The target is an effector binding domain-containing protein from Bacteroidota, possibly a single domain of it. The site combines a helical surface bearing tryptophan and histidine with neighboring strands and loops rich in leucine.

Target sequence: MQKIQVPAKYIIGIAIRTTNQNEQSALDIPQLWNDFHTQQIQAKIPAKRSEDIYAIYTDYESDFTAAYTTIIGCEVETLAEIPEGMVGHIIPSGSYTKIDVRGNLLENIVLHAWVKIWNSPNLERTYTSDFEVYGPKAQNPLQAEVALYLATTSC

Starting sequence of the 63-residue minibinder: MSRRKRRLVRELARRLGADSVEAALDDPDSDNVYALLRVDGYFFVVQVYPDGSYIVYAALRAR

Predicted structure:
């Protein structure tokens, strides 16, 4: 785990409101990933800074036990043009705890990392925006590296 | 991996129009089957249930 300062990031993508209660997010988040592909969202996002895919957890009602919004999208230069059916979001600038998750995505390594986070009350989470970055190192899903950014207080 | 689990993955791949099944992983003590499918230039990381339904955990652009 590494504390890092992240500048504000503009994101355009698709979103869904969900909760971990009654395993609702285990239905909603996979559906959002499927929609991302079937609606060709990645190709339709304008002015992308990269083809990296961001999965964002934000607009928390309180903490991870209550409602929140999930966004799947890309970082963009501007929010001036948001396609119909998409949303814009700003990942706030600030202090984050970076966690590099490495391995075979078929082994649910990202979910296992989140389970450890949920069981770590001393992480001092702020519940602004948390995000996962699927960049070039995630292009081989059997030997992937996914960066998790957890919003936490500054040292 | 059992013949039943292999058939579930192949049938899902056919329904989705997948170009290939890149990998599969099972738990021999459960009905959980995980697969990596190539679909329309994307890698789909999926779990397949015994009834043929499925969940997508990630859809990543393939090279």
């Amino acid at each position: 785990m590494q504390k890092i300062q992240v500048p504000a990031k503009y994101i355009i993508g698709i979103a869904i409101r969900t909760t971990n209660q009654n395993e609702q997010s285990a239905l909603d988040i996979p559906q959002l990933w499927n929609d991302f592909h079937t609606q060709q969202i990645q190709a339709k996002i304008p002015a992308k800074r990269s083809e990296d895919i961001y999965a964002i957890y934000t607009d928390y009602e309180s903490d991870f036990t209550a409602a929140y919004t999930t966004i799947i999208g890309c970082e963009v230069e501007t929010l001036a043009e948001i396609p119909e059916g998409m949303v814009g979001h700003i990942i706030p600038s600030g202090s984050y705890t970076k966690i590099d998750v490495r391995g075979n995505l078929l082994e649910n390594i990202v979910l296992h990392a989140w389970v450890k986070i949920w069981n770590s009350p001393n992480l001092e989470r702020t519940y602004t925006s948390d995000f996962e970055v699927y960049g070039p190192k995630a292009q081989n899903p059997l030997q992937a590296e996914v960066a998790l950014y957890l919003a936490t207080t500054s040292c | 991996m059992s013949r039943r689990k292999r058939r579930l993955v192949r049938e899902l791949a056919r329904r989705l129009g997948a170009d290939s099944v890149e990998a599969a992983l099972d738990d021999p003590d459960s009905d959980n089957v995980y697969a990596l499918l190539r679909v329309d230039g994307y890698f789909f990381v999926v779990q397949v249930y015994p009834d043929g339904s499925y969940i997508v955990y990630a859809a990543l652009r393939a090279r």

All structures and binding outcomes here are computational estimates, and none has been measured. Each variant is compared with its parent, the best design so far. The first parent is the starting design, which cannot be placed reliably on the target.

Q: What happens with alanine in place of Arg63, at the binder's tail?

A: The replacement is predicted to be tolerated, and the parent stays. Removing this positive charge leaves the binding mode unresolved.

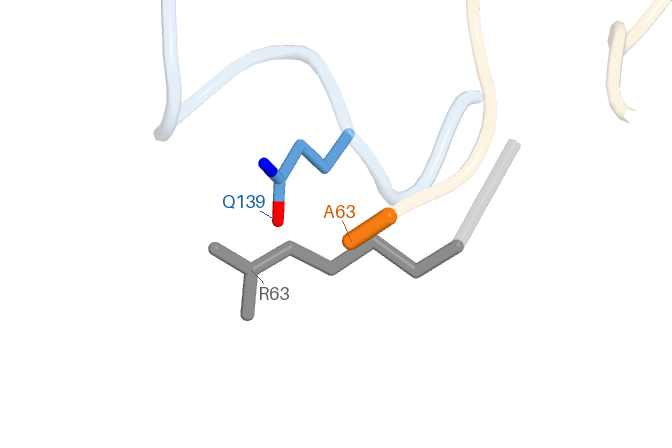
Alanine (orange) in place of Arg63 (gray), with target Gln139 (blue). Only one of the repeated predictions is pictured each time, with dashes for its possible hydrogen bonds; the description keeps to bonds found in a majority of the models.

Q: What about leucine in place of Ile55, on the binder's fourth strand?

A: Predicted affinity increases greatly, and this variant becomes the parent. The binder now has a defined position, with Leu55 against target Leu27 and Pro30. The two side chains are equal in size, so moving the branch away from the backbone probably improves the fit.

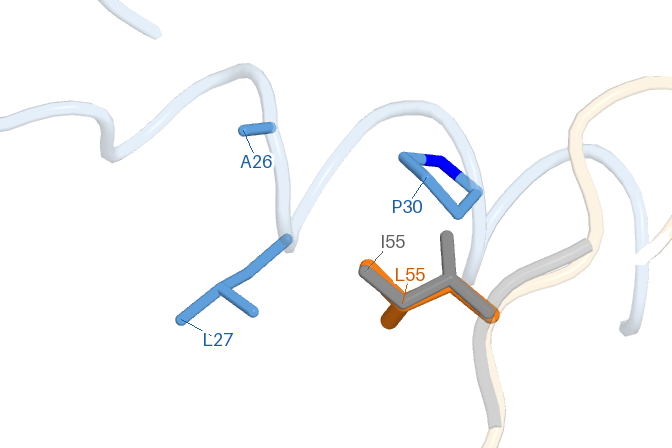
Leucine in place of Ile55, with target Ala26, Leu27 and Pro30.

Q: Val45, on the binder's third strand, meets target Leu105 and Leu106. How does tyrosine fare in its place?

A: It comes out far behind in the prediction. No dependable complex emerges, suggesting that the leucines leave too little room for a ring.

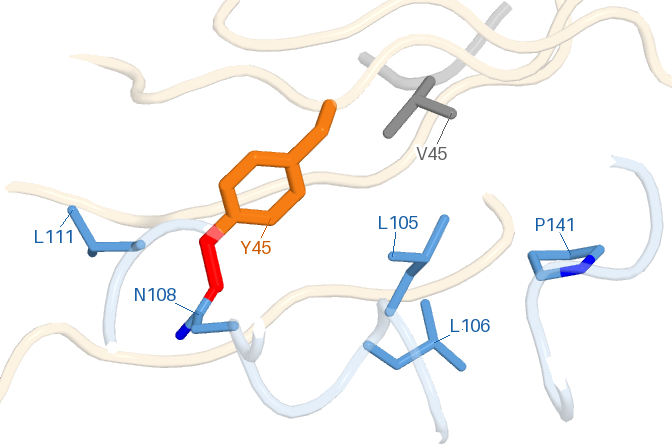
Tyrosine in place of Val45, with target Leu105 and Leu106.

Q: Binder loop residue Asp40 grazes target His37, while fourth-strand Leu60 rests on target Trp33 and Tyr134. What follows from serine in place of Asp40 and tyrosine in place of Leu60?

A: Computed binding goes down sharply, and the placement becomes uncertain. Tyrosine may crowd the target's aromatic residues, though either replacement could be responsible.

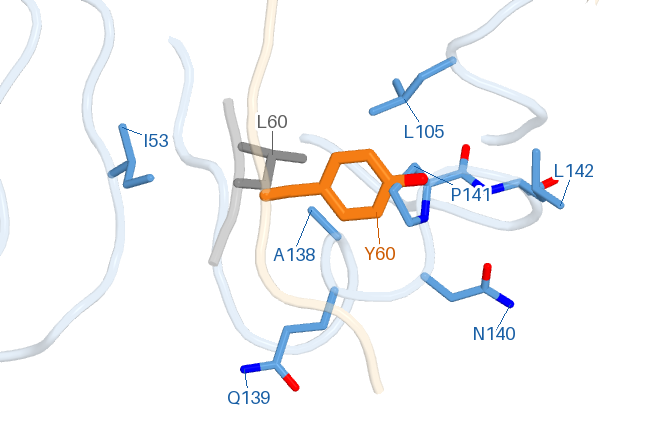
Tyrosine in place of Leu60, overlaid on the parent's pose, with target Ile53, Leu105 and Ala138.

Q: The binder's second-strand Tyr34 touches target Leu106 and hydrogen-bonds to Asn108; its Leu55 meets target Leu27 and Pro30. What of threonine in place of Tyr34, with tyrosine in place of Leu55?

A: The pair is predicted to diminish binding. Tyr55 keeps both partners, but Thr34 retains only target Leu106, and binder Ala58 loses target Trp33. These losses may explain the decline, without singling out either replacement.

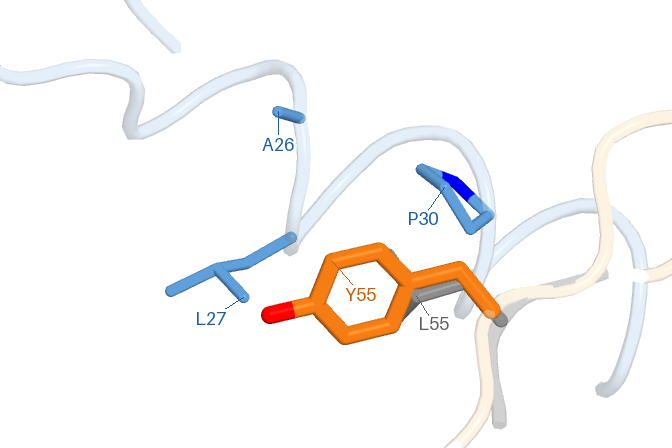
Tyrosine in place of Leu55, with target Leu27 and Pro30.

Q: On the binder's third strand, Tyr42 lies against target His37 and hydrogen-bonds to Gln42. What does leucine do in its place?

A: It is predicted to be very damaging, leaving no clear binding mode. Leucine offers neither a flat ring nor a hydroxyl, and this polar patch probably favors their combination.

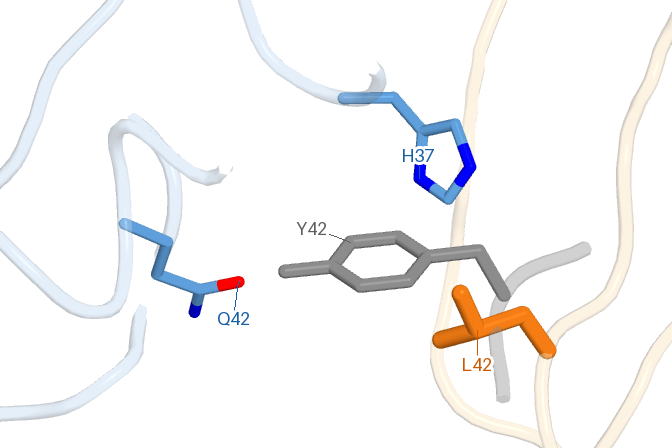
Leucine in place of Tyr42, with target His37 and Gln42.

Q: The binder's first-strand Leu25 contacts target Leu106 and Glu107, and its fourth-strand Val56 contacts target Trp33 and Asn34. What about tyrosine in place of Leu25 and tryptophan in place of Val56?

A: Predicted affinity decreases steeply, and the binder has no settled position. Added bulk at either spot may hold its sheet away from the target.

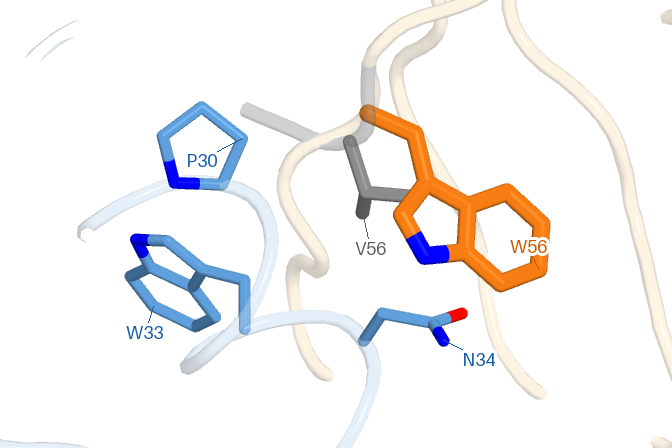
Tryptophan in place of Val56, overlaid on the parent's pose, with target Pro30, Trp33 and Asn34.

Q: Binder Val56 touches target Trp33 and Asn34; its neighbor Tyr57 touches target Pro30 and makes a backbone hydrogen bond to Trp33. Suppose we put phenylalanine in place of Val56 and valine in place of Tyr57?

A: The variant falls far behind in the prediction, with no reliable placement. Reversing the order of small and large side chains may spoil the strand's fit against the helix.

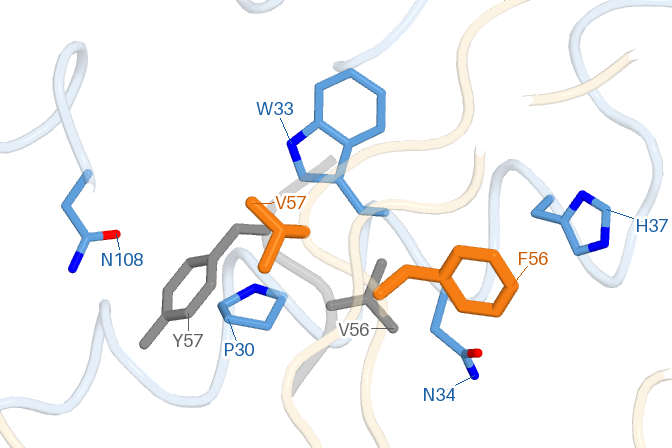
Phenylalanine in place of Val56 and valine in place of Tyr57, with target Pro30, Trp33 and Asn34.

Q: Binder Tyr34 reaches target Leu106 and Asn108, and fourth-strand Ala58 touches target Trp33. How does valine in place of each fare?

A: Computed binding goes up, and both replacements pass into the new parent. Val34 keeps target Leu106 but gives up the hydrogen bond, while Val58 reaches target Tyr134 as well as Trp33. Snugger nonpolar packing at either position could account for the gain.

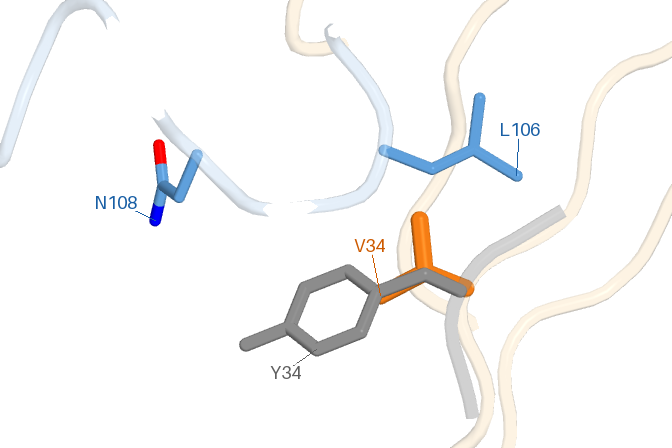
Valine in place of Tyr34, with target Leu106 and Asn108.

Q: On the binder's fourth strand, Tyr54 brushes target Asn34, and Leu60 meets target Trp33 and Tyr134. What comes of glutamate in place of Tyr54 and histidine in place of Leu60?

A: Together they are predicted to diminish binding severely, and the complex is no longer well defined. A polar ring may suit the hydrophobic patch poorly, although the new charge could also contribute.

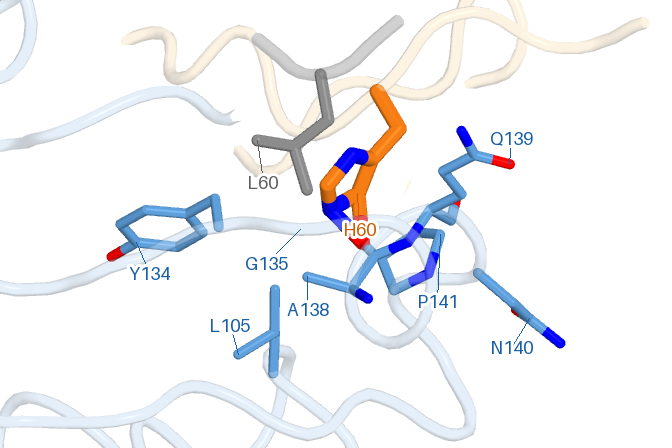
Histidine in place of Leu60, with target Leu105, Tyr134 and Ala138.

Q: The binder's third-strand Phe43 covers target Pro141, and its Arg63 skims target Gln139. What about valine in place of Phe43 and lysine in place of Arg63?

A: Computed binding drops a long way. The binder sits differently, and neither new residue keeps a consistent contact. Losing the ring against proline is the likelier cause, since lysine preserves the tail's charge, but neither replacement is tested alone.

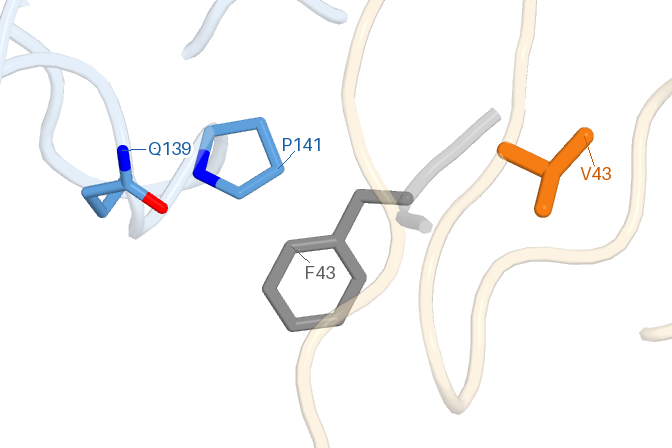
Valine in place of Phe43, with target Gln139 and Pro141.

Q: What does phenylalanine do in place of Leu60, the binder's contact with target Trp33 and Tyr134?

A: Predicted affinity decreases greatly, and no convincing arrangement remains. Even a nonpolar ring is disfavored, which points to size or shape and fits the earlier tyrosine and histidine variants.

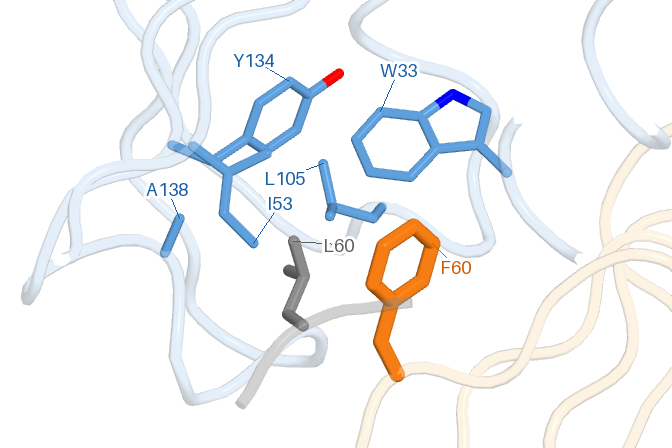
Phenylalanine in place of Leu60, with target Trp33, Tyr134 and Ala138.

Q: Binder Leu25 sits against target Leu106 and Glu107. What happens with tyrosine in its place, this time alone?

A: The replacement is predicted to be highly damaging. Tyr25 keeps target Leu106 and hydrogen-bonds to Asn104. Binder Asp27 and Asp29 gain hydrogen bonds to target Asn108, and Asp29 another to target His112. However, binder Tyr42, Val45 and Leu55 lose target Gln42, Leu105 and Leu27, respectively. The ring apparently shifts the binder, at a cost the new bonds cannot repay.

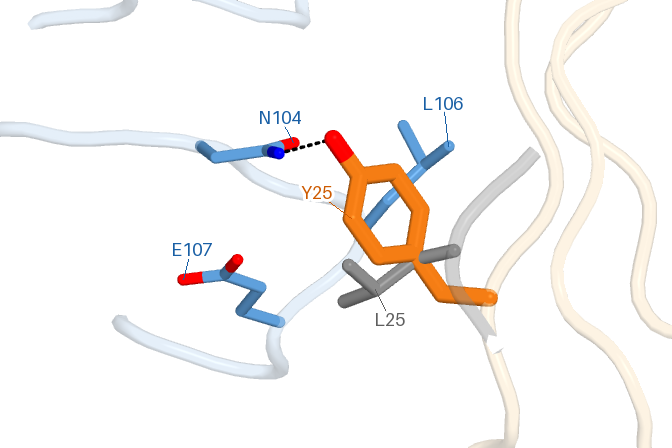
Tyrosine in place of Leu25, with target Asn104, Leu106 and Glu107.

Q: Binder Leu25 meets target Leu106 and Glu107, and binder Phe43 meets target Pro141. How about glutamine in place of Leu25 and arginine in place of Phe43?

A: This variant comes out far behind in the prediction, its orientation unresolved. Polar and charged groups are probably poor partners for leucine and proline, which cannot replace the hydrogen bonds such groups make with water.

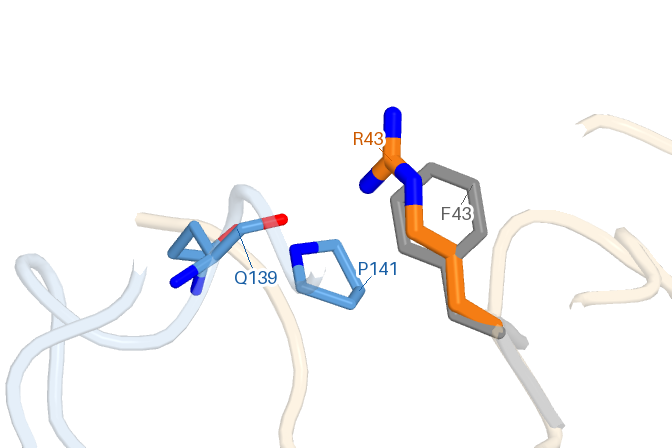
Arginine in place of Phe43, overlaid on the parent's pose, with target Gln139 and Pro141.

Q: Phe44, on the binder's third strand, leans on target His37. What follows from leucine in its place?

A: Leucine is predicted to be advantageous, and the variant becomes the parent. Leu44 keeps target His37, which binder Val39 now also touches, while binder Leu60 trades target Trp33 for Ala138. The smaller side chain may let the sheet settle more closely.

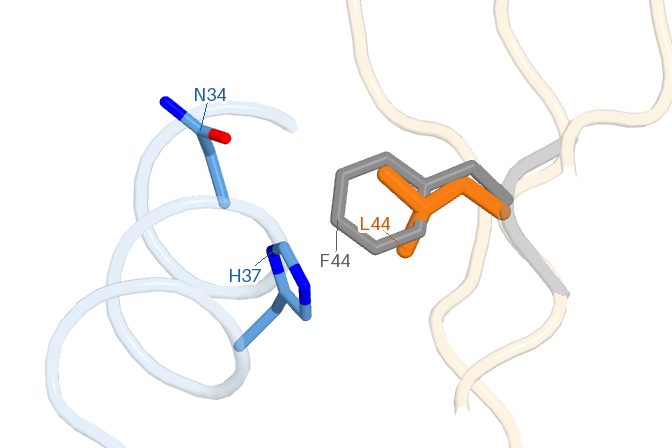
Leucine in place of Phe44, with target Asn34 and His37.

Q: Binder Val58 contacts target Trp33 and Tyr134. What if alanine returns in its place?

A: Computed binding is about unchanged, and the parent keeps valine. Ala58 only grazes target Trp33, but binder Leu60 regains that residue while leaving target Ala138, perhaps compensating. This hints that Val34 mattered more in the earlier pair, although the background now differs.

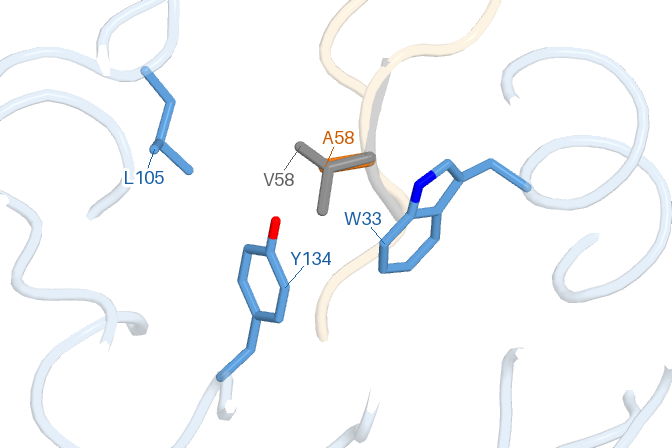
Alanine in place of Val58, with target Trp33, Leu105 and Tyr134.

The best design overall carries valine in place of Tyr34, leucine in place of Phe44, leucine in place of Ile55 and valine in place of Ala58. It comes out far ahead of the start in the prediction, with a confidently modelled interface.

Its sequence: MSRRKRRLVRELARRLGADSVEAALDDPDSDNVVALLRVDGYFLVVQVYPDGSYLVYVALRAR

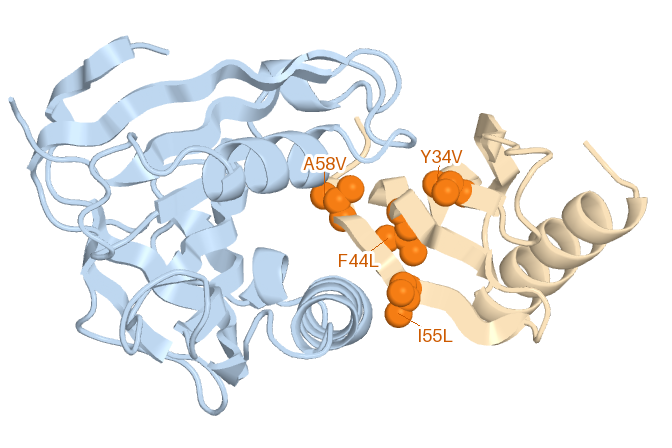
The final complex, with the target pale blue, the binder pale orange and side chains that differ from the start as orange spheres.

The predictions favor a binder sheet with compact hydrophobic side chains: Leu25, Val34, Leu36 and Val45 around target Leu106, Leu44 on target His37, and Leu55, rather than isoleucine, on target Pro30. Binder Val56, Val58 and Leu60 extend this surface across target Trp33, Tyr134 and Ala138, with alanine also tolerated at 58.

The favored design keeps rings at particular spots: binder Tyr42 at target His37 and Gln42, and binder Phe43 and Tyr57 against the target's prolines, though those two were replaced only alongside other residues. The predictions argue against rings at binder positions 25, 45 and 60, against polar groups facing the hydrophobic loops, and against adding hydrogen bonds at the expense of existing packing.